# Reading a Nanobody Interface on IMP Dehydrogenase

Target, IMP dehydrogenase from the Bacteroidota/Chlorobiota group (possibly one domain of it): MTSRRARAGRRWRMSSIGALVKEHPLYTVSGSLTVLETARYMTEKNVGALPVVDANQLVGIFSERDMVTRVIAKGLDPKTLLTRDVMTTRLVVAQMDESLDDCLLKMQQAHCRHMPVVKGEHLVGFVSLRDLLQLDITAKDESLEYLHSYIYTVPPGMAKRYETH

Binder, the starting nanobody: QVQLVESGGGLVQAEGSLRLSCLVSGDISDFLAAGWYRQAPGKQREFVARIDSDGDTLYADSVRGRFTISKDNSKKTLYLQMGSLQPEDTAVYYCRLVDTKIYWGQGTQVTVSS

Co-folded model of the target and the binder:
């Protein structure tokens, strides 16, 4: 049997983003909500960003960064300002069958902190860079623990019994 | 003081076209968003289209592919090109501008006859 640590590292590299996001609730808001209403919902759900959906279509993302840079810094009133006025509309998205590694790279190259996950045009999930980085770190730590254990617990003549990658 | 004046409304037959203009007068810096909303009798004002300072556009699903929003910064004018008009598009159309404040125009009537 493949060791748990080697198997964890392999699963990370071969897993799809769709599998990751289906374990999490998907919270959305309408672009017609005021910024204040959206901020209250973000606080209630304890999230730093939300996909914005109108007529069952993904139309944007609203984030804490948008709140700071486009609302507060501009002196605009969140009680009357609409979420669609200030949301991010140039989106980097993933299809649900994309790998975790490809998604992580895409987010890092685009400098985005959150990414919608879609099946075709249908929104199915929403992922943060923090979550992907934490999983990547966990998978690498598990691989490192396997290598450390392999070196110190398996005699040299038995070291190459299985391919790990 | 910033003022928004819509023009270009009127009566048009179904499947026809119309171009609305929104002239922005007064001192205005970079805007965050400019757009069009509409209100049919007895209904709430609804979103039609938006263009931001980078030129990125957003459309309501009901008008996607038929309407085109654009702007001309030199003329301080926002446009809405409306094609393939249907009776359901009949409404008062309002220009909305977001800069340091939120500005609305007075509205222009569009009537689409069958």
């Amino acid at each position: 049997m493949t060791s748990r640590r080697a198997r964890a590292g392999r699963r990370w590299r071969m897993s799809s983003i769709g599998a990751l996001v289906k374990e999490h609730p998907l919270y959305t808001v309408s672009g017609s909500l005021t910024v204040l209403e959206t901020a209250r919902y973000m606080t209630e759900k304890n999230v730093g960003a939300l996909p914005v959906v109108d007529a069952n279509q993904l139309v944007g993302i609203f984030s804490e960064r948008d709140m700071v840079t486009r609302v507060i810094a501009k002196g605009l009133d969140p009680k009357t300002l609409l979420t669609r006025d200030v949301m991010t509309t140039r989106l980097v998205v993933a299809q649900m069958d994309e790998s975790l590694d490809d998604c992580l790279l895409k987010m890092q190259q685009a400098h985005c902190r959150h990414m919608p996950v879609v099946k075709g045009e249908h929104l199915v999930g929403f992922v943060s860079l923090r979550d992907l980085l934490q999983l990547d770190i966990t998978a690498k730590d598990e691989s490192l623990e396997y290598l450390h254990s392999y070196i110190y617990t398996v005699p040299p003549g038995m070291a190459k019994r299985y391919e790990t990658h | 003081q910033v003022q928004l004046v819509e023009s270009g409304g009127g009566l048009v037959q179904a499947e026809g076209s119309l171009r609305l203009s929104c002239l922005v007068s007064g001192d205005i810096s970079d805007f965050l968003a400019a757009g069009w909303y509409r209100q049919a009798p007895g209904k709430q004002r609804e979103f039609v289209a938006r263009i931001d300072s980078d030129g990125d556009t957003l459309y309501a699903d009901s008008v996607r592919g038929r309407f085109t929003i654009s702007k001309d910064n030199s003329k301080k004018t926002l446009y809405l090109q409306m094609g393939s008009l249907q009776p359901e598009d009949t409404a008062v159309y309002y220009c909305r501008l977001v800069d340091t404040k939120i500005y609305w125009g007075q509205g222009t009537q569009v009537t689409v006859s069958s």

Residues are numbered sequentially along each chain as shown, not by an antibody scheme. Every structure and every verdict on binding here is computed; nothing was measured.

The site on the target mixes basic residues (Arg70, Lys74, Arg84, Arg90) with an acidic one (Asp85) and nonpolar ones (Val59, Leu76, Leu81, Leu82, Val86). In the starting model, the binder's CDR2 brings Leu58 against target Val59 and pairs Asp56 with target Arg90. Its CDR3 places Arg96 against target Leu82, in a salt bridge with target Asp85. Framework residues Tyr37 and Phe47 both meet target Arg84.

## Step 1: L32V and D54W

What happens when the starting design, the first baseline, takes L32V in CDR1 and D54W in CDR2? Predicted affinity increases, and both substitutions are carried forward. Leu32 packs against target Lys74, and Val32 does the same. Asp54 only grazes target Arg90, whereas Trp54 packs on it and adds a hydrogen bond from its own backbone. Tryptophan's broad aromatic face probably suits the cationic arginine, though the pair is not tested separately.

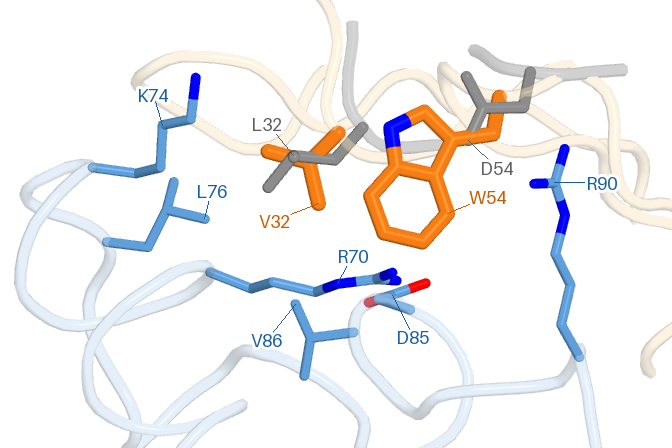
Close-up of L32V and D54W, with the old side chains gray, the new ones orange, and target residues including Lys74 and Arg90 blue. Throughout, dashed lines are the polar contacts of just the one model drawn; the text goes by what most predictions agree on, which may be fewer bonds.

## Step 2: L58S and T100R

How does the baseline respond to L58S in CDR2 together with T100R in CDR3? The modelled interface deteriorates badly, so the baseline stays. Leu58 packs on target Val59, while Thr100 merely brushes target Gly75 and Leu76. The variant has no dependable placement on the target, so its new contacts cannot be read. Small, polar serine probably offers Val59 too little nonpolar surface, but T100R may also contribute.

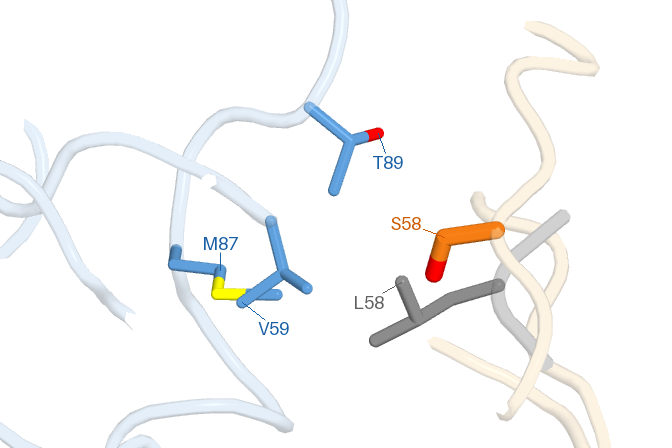
Close-up of L58S, with target residues Val59, Met87 and Thr89.

## Step 3: W54F and D56Y

Can CDR2 exchange one aromatic for another through W54F while also taking D56Y? This pair is predicted to bind much worse, and neither substitution is kept. Trp54 loses its packing and backbone hydrogen bond at target Arg90; Phe54 just skims target Arg70. Tyr56 still packs on Arg90, but Asp56's salt bridge is gone, as expected when a neutral side chain replaces an acid. A new salt bridge between binder Asp30 and target Lys74 does not make up for the losses.

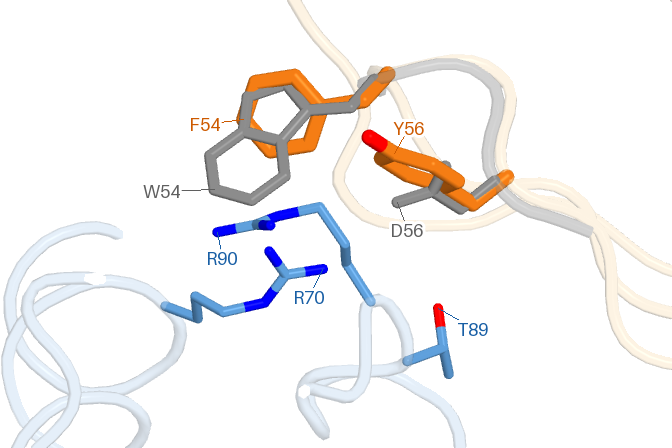
Close-up of W54F and D56Y, with target residues Arg70, Thr89 and Arg90.

## Step 4: D30Q and D52F

What if two acidic residues are replaced, through D30Q in CDR1 and D52F in CDR2? Predicted affinity decreases sharply, and the baseline is unchanged. Asp30 has no steady contact in the baseline, and Asp52 only lightly touches target Arg70 and Thr89. The variant's position on the target is too uncertain to interpret. Losing two negative charges near a basic surface may hurt, yet such faint contacts do not account for so large a drop.

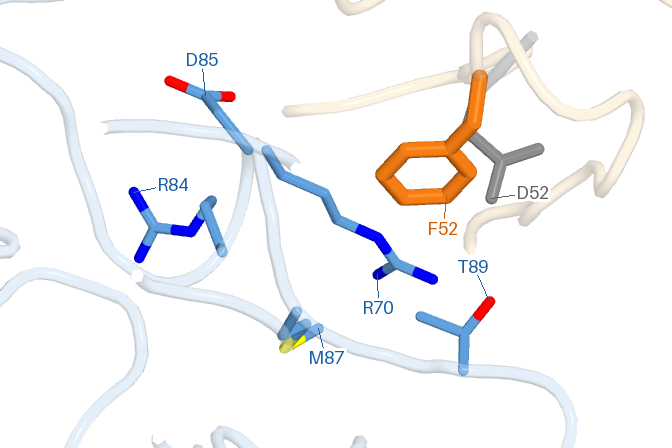
Close-up of D52F, with target residues Arg70, Arg84, Asp85, Met87 and Thr89.

## Step 5: V32L and A33V

Does CDR1 gain from slightly larger nonpolar side chains, V32L and A33V? The pair is expected to reduce affinity, so Val32 and Ala33 remain. Val32 packs on target Lys74, but Leu32 makes only glancing contact with Arg70, Leu76, Asp85 and Val86. Val33 still packs on target Asp85, as Ala33 does. Elsewhere, Arg50's side chain loses its hydrogen bond to the backbone of target Arg84, and Trp54 loses its backbone bond to Arg90. The added bulk may disturb these neighbors.

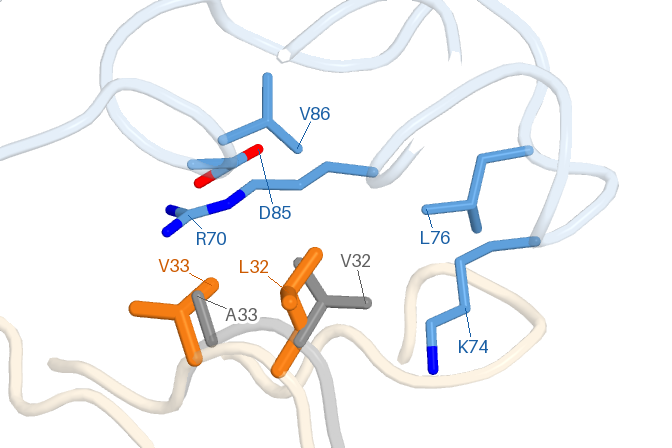
Close-up of V32L and A33V, with target residues Arg70, Lys74, Leu76, Asp85 and Val86.

## Step 6: D30N and L58M

Will the baseline accept D30N in CDR1 and L58M in CDR2, two fairly conservative substitutions? No: the modelled interface deteriorates severely, and both are dropped. Asp30 again starts without a steady contact, while Leu58 packs on target Val59. No trustworthy arrangement of the variant emerges. Methionine is nonpolar too, so polarity cannot explain any problem at 58; side-chain shape might, but the loss of charge at 30 is a rival explanation.

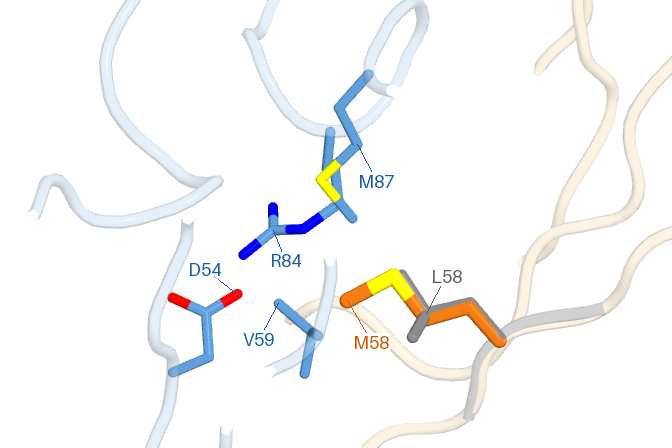
Close-up of L58M, with binder Asp54 and target residues Val59, Arg84 and Met87.

## Step 7: L58D and D99K

What follows from placing an acid in CDR2 and a base in CDR3, with L58D and D99K? The variant is predicted to bind far worse, leaving the baseline in place. Leu58 packs on target Val59, and Asp99 slightly touches target Leu76. The variant's pose is unresolved. A charged aspartate is a poor match for nonpolar Val59, which probably contributes, although D99K's charge reversal is not ruled out.

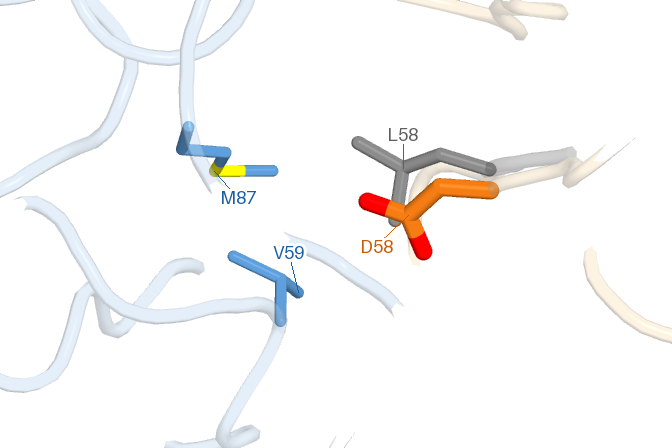
Close-up of L58D, with target residues Val59 and Met87.

## Step 8: A34M and R50K

What do A34M in CDR1 and R50K in CDR2 do together? They are expected to enhance affinity, and both join the baseline. Residue 34 has no steady target contact before or after. Arg50's side chain bonds to the backbone of target Arg84 and to Thr89; Lys50 keeps only the Arg84 bond. Trp54's backbone bond to Arg90 and Val98's packing on target Leu81 also disappear. The contacts therefore do not explain the gain.

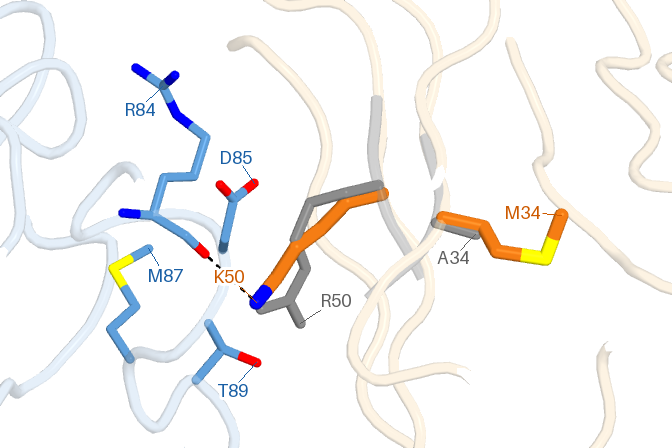
Close-up of A34M and R50K, with target residues Arg84, Asp85, Met87 and Thr89.

## Step 9: D99E and T100R

How does CDR3 fare with D99E and T100R? The modelled interface improves, and both substitutions are carried forward. Glu99 grazes target Leu76 just as Asp99 does. Thr100 lightly touches target Lys74, Gly75 and Leu76, while Arg100 reaches only Leu76. These contacts offer no clear reason for the improvement. They do show that Arg100, part of the failed pair in step 2, is acceptable in this setting.

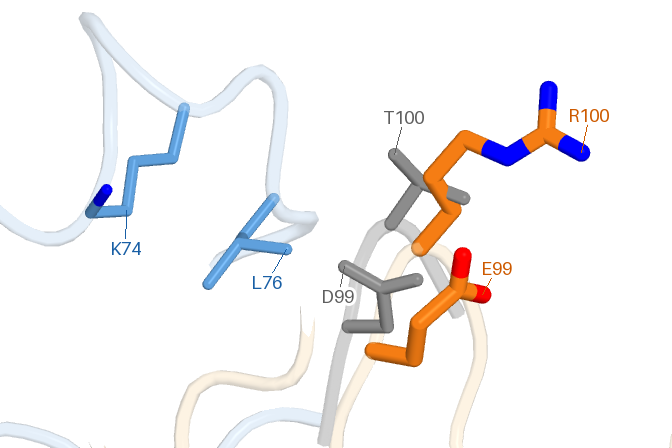
Close-up of D99E and T100R, with target residues Lys74 and Leu76.

## Step 10: L58I and V98L

Can nonpolar residues be reshuffled, with L58I in CDR2 and V98L in CDR3? Predicted affinity falls steeply, and the baseline holds. Leu58 now packs on both Val59 and Arg84 of the target, and Val98 packs on Asp85. The variant cannot be placed reliably. Isoleucine matches leucine in size and polarity, so a branched shape may be what fails at 58, unless the larger Leu98 is responsible.

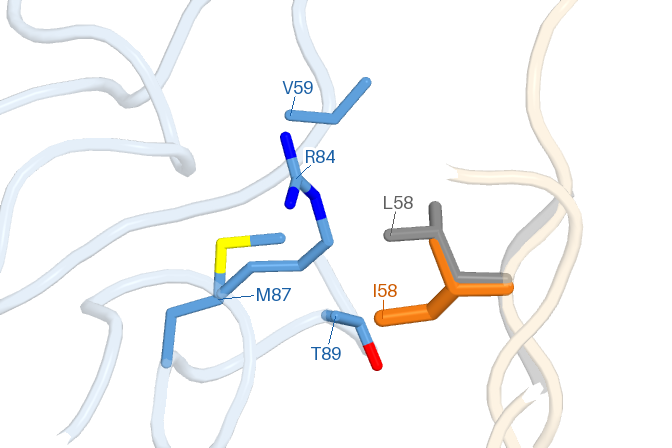
Close-up of L58I, laid onto the earlier design's pose, with target residues Val59, Arg84, Met87 and Thr89.

## Step 11: L58P and R100P

What is the effect of two prolines, L58P in CDR2 and R100P in CDR3? The variant is predicted to bind much worse and is set aside. Leu58 packs on target Val59 and Arg84; Arg100 barely meets Leu76. Where the variant would sit is unclear. Proline is smaller than leucine and probably covers less of the Val59 and Arg84 surface.

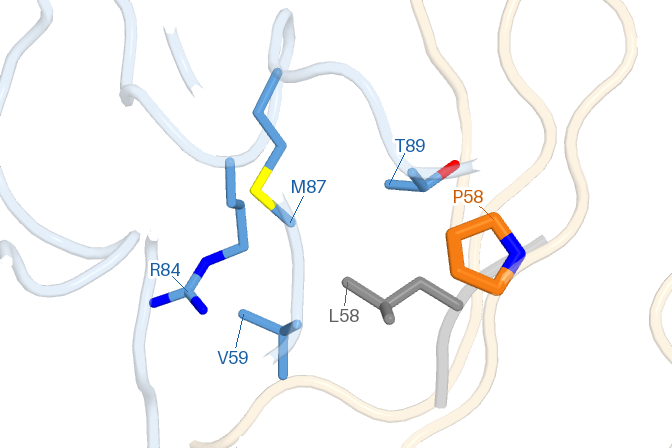
Close-up of L58P, with target residues Val59, Arg84, Met87 and Thr89.

## Step 12: R96K and V98Y

Does CDR3 tolerate R96K, which keeps a positive charge, alongside V98Y? The pair is expected to reduce affinity greatly, so Arg96 and Val98 stay. Arg96 packs on target Leu82 and forms a salt bridge with Asp85, where Val98 also packs. No firm pose shows what replaces these contacts. Tyrosine's extra bulk may not fit beside Asp85, but the effect of lysine is not isolated.

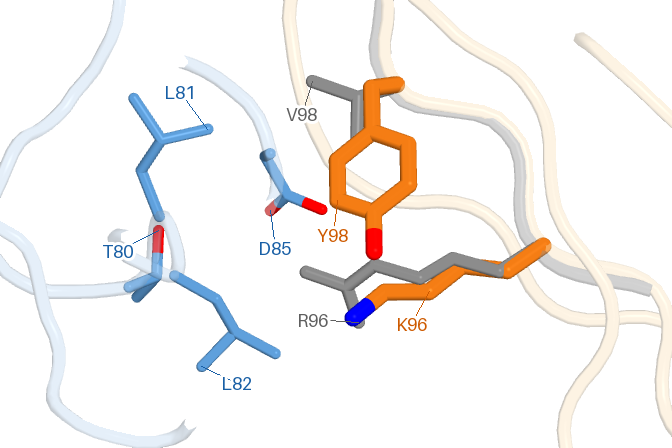
Close-up of R96K and V98Y, laid onto the earlier design's pose, with target residues Thr80, Leu81, Leu82 and Asp85.

## Step 13: D52N and L58P

What if L58P comes with D52N, also in CDR2? The modelled interface again deteriorates heavily, and the baseline is retained. Asp52 only touches target Thr89 lightly, whereas Leu58 packs on Val59 and Arg84. The variant's contacts cannot be determined. Loss of leucine's nonpolar bulk is the likelier cause, though Asp52's lost charge may matter.

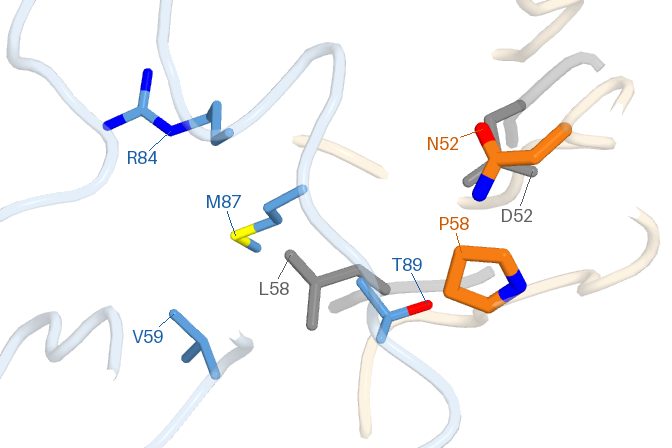
Close-up of D52N and L58P, with target residues Val59, Arg84, Met87 and Thr89.

## Step 14: D56N and L58F

Can CDR2 accept D56N and L58F? Predicted affinity decreases drastically, and neither is kept. Asp56 packs on target Arg90 and forms a salt bridge with it, while Leu58 covers Val59 and Arg84. The variant lacks a credible pose. Neutral asparagine cannot keep the salt bridge, a probable cost, but phenylalanine's greater bulk could be equally harmful.

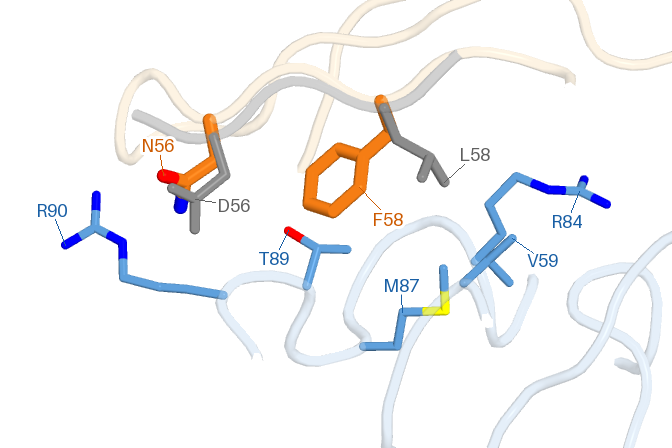
Close-up of D56N and L58F, laid onto the earlier design's pose, with target residues Val59, Arg84, Met87, Thr89 and Arg90.

## Step 15: K50R and R96Q

What happens when K50R in CDR2 meets R96Q in CDR3? The variant is predicted to bind far worse, and the baseline stands. Lys50's side chain bonds to the backbone of target Arg84; Arg96 packs on Leu82 and pairs with Asp85. The variant yields no clear contacts. Arginine served at 50 in earlier baselines, so the likelier problem is neutral glutamine, which cannot form the salt bridge with Asp85.

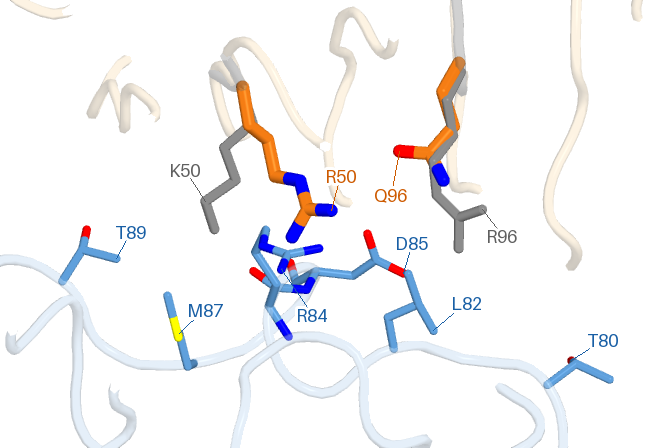
Close-up of K50R and R96Q, laid onto the earlier design's pose, with target residues Thr80, Leu82, Arg84, Asp85, Met87 and Thr89.

## The best design and its lessons

The overall best is the baseline set in step 9, carrying L32V, A34M, R50K, D54W, D99E and T100R. It is predicted to bind far better than the starting design.

Final binder: QVQLVESGGGLVQAEGSLRLSCLVSGDISDFVAMGWYRQAPGKQREFVAKIDSWGDTLYADSVRGRFTISKDNSKKTLYLQMGSLQPEDTAVYYCRLVERKIYWGQGTQVTVSS

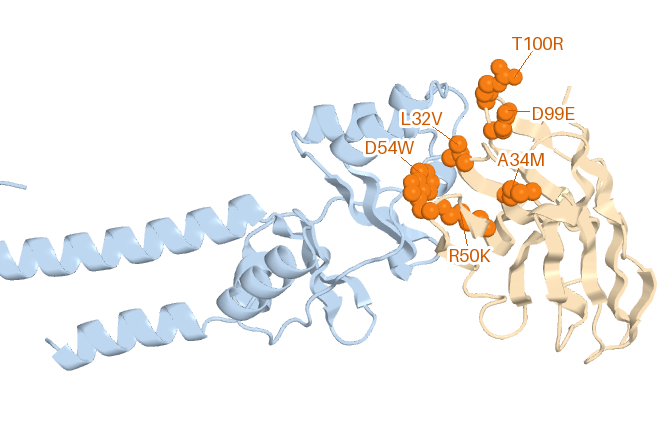
The whole final complex, with the target pale blue, the binder pale orange, and the side chains that differ from the start shown as orange spheres.

What does this target want from a binder? The predictions favor leucine at 58, against target Val59 and Arg84: serine, methionine, aspartate, isoleucine, proline and phenylalanine all appear in failed pairs. They favor an acid at 56 for Arg90, since tyrosine and asparagine both accompany large losses. Arginine at 96 suits Leu82 and Asp85; lysine and glutamine fare badly there, again in pairs.

Tryptophan at 54 is favored over aspartate or phenylalanine, and in the final model it packs on Arg70 and Val86. Valine suits 98, a compact nonpolar residue suits 32, and a basic residue suits 50, where both lysine and arginine have served. Keeping the acids at 30 and 52 is prudent, though their contacts do not show why. Positions 99 and 100 accept glutamate and arginine, but lysine at 99 and proline at 100 occur only in failed pairs.

Above all, avoid polar or reshaped side chains at 58 and the loss of charge at 56 or 96. Because substitutions came in pairs, these remain inferences, and whether any of the designs really binds is unknown.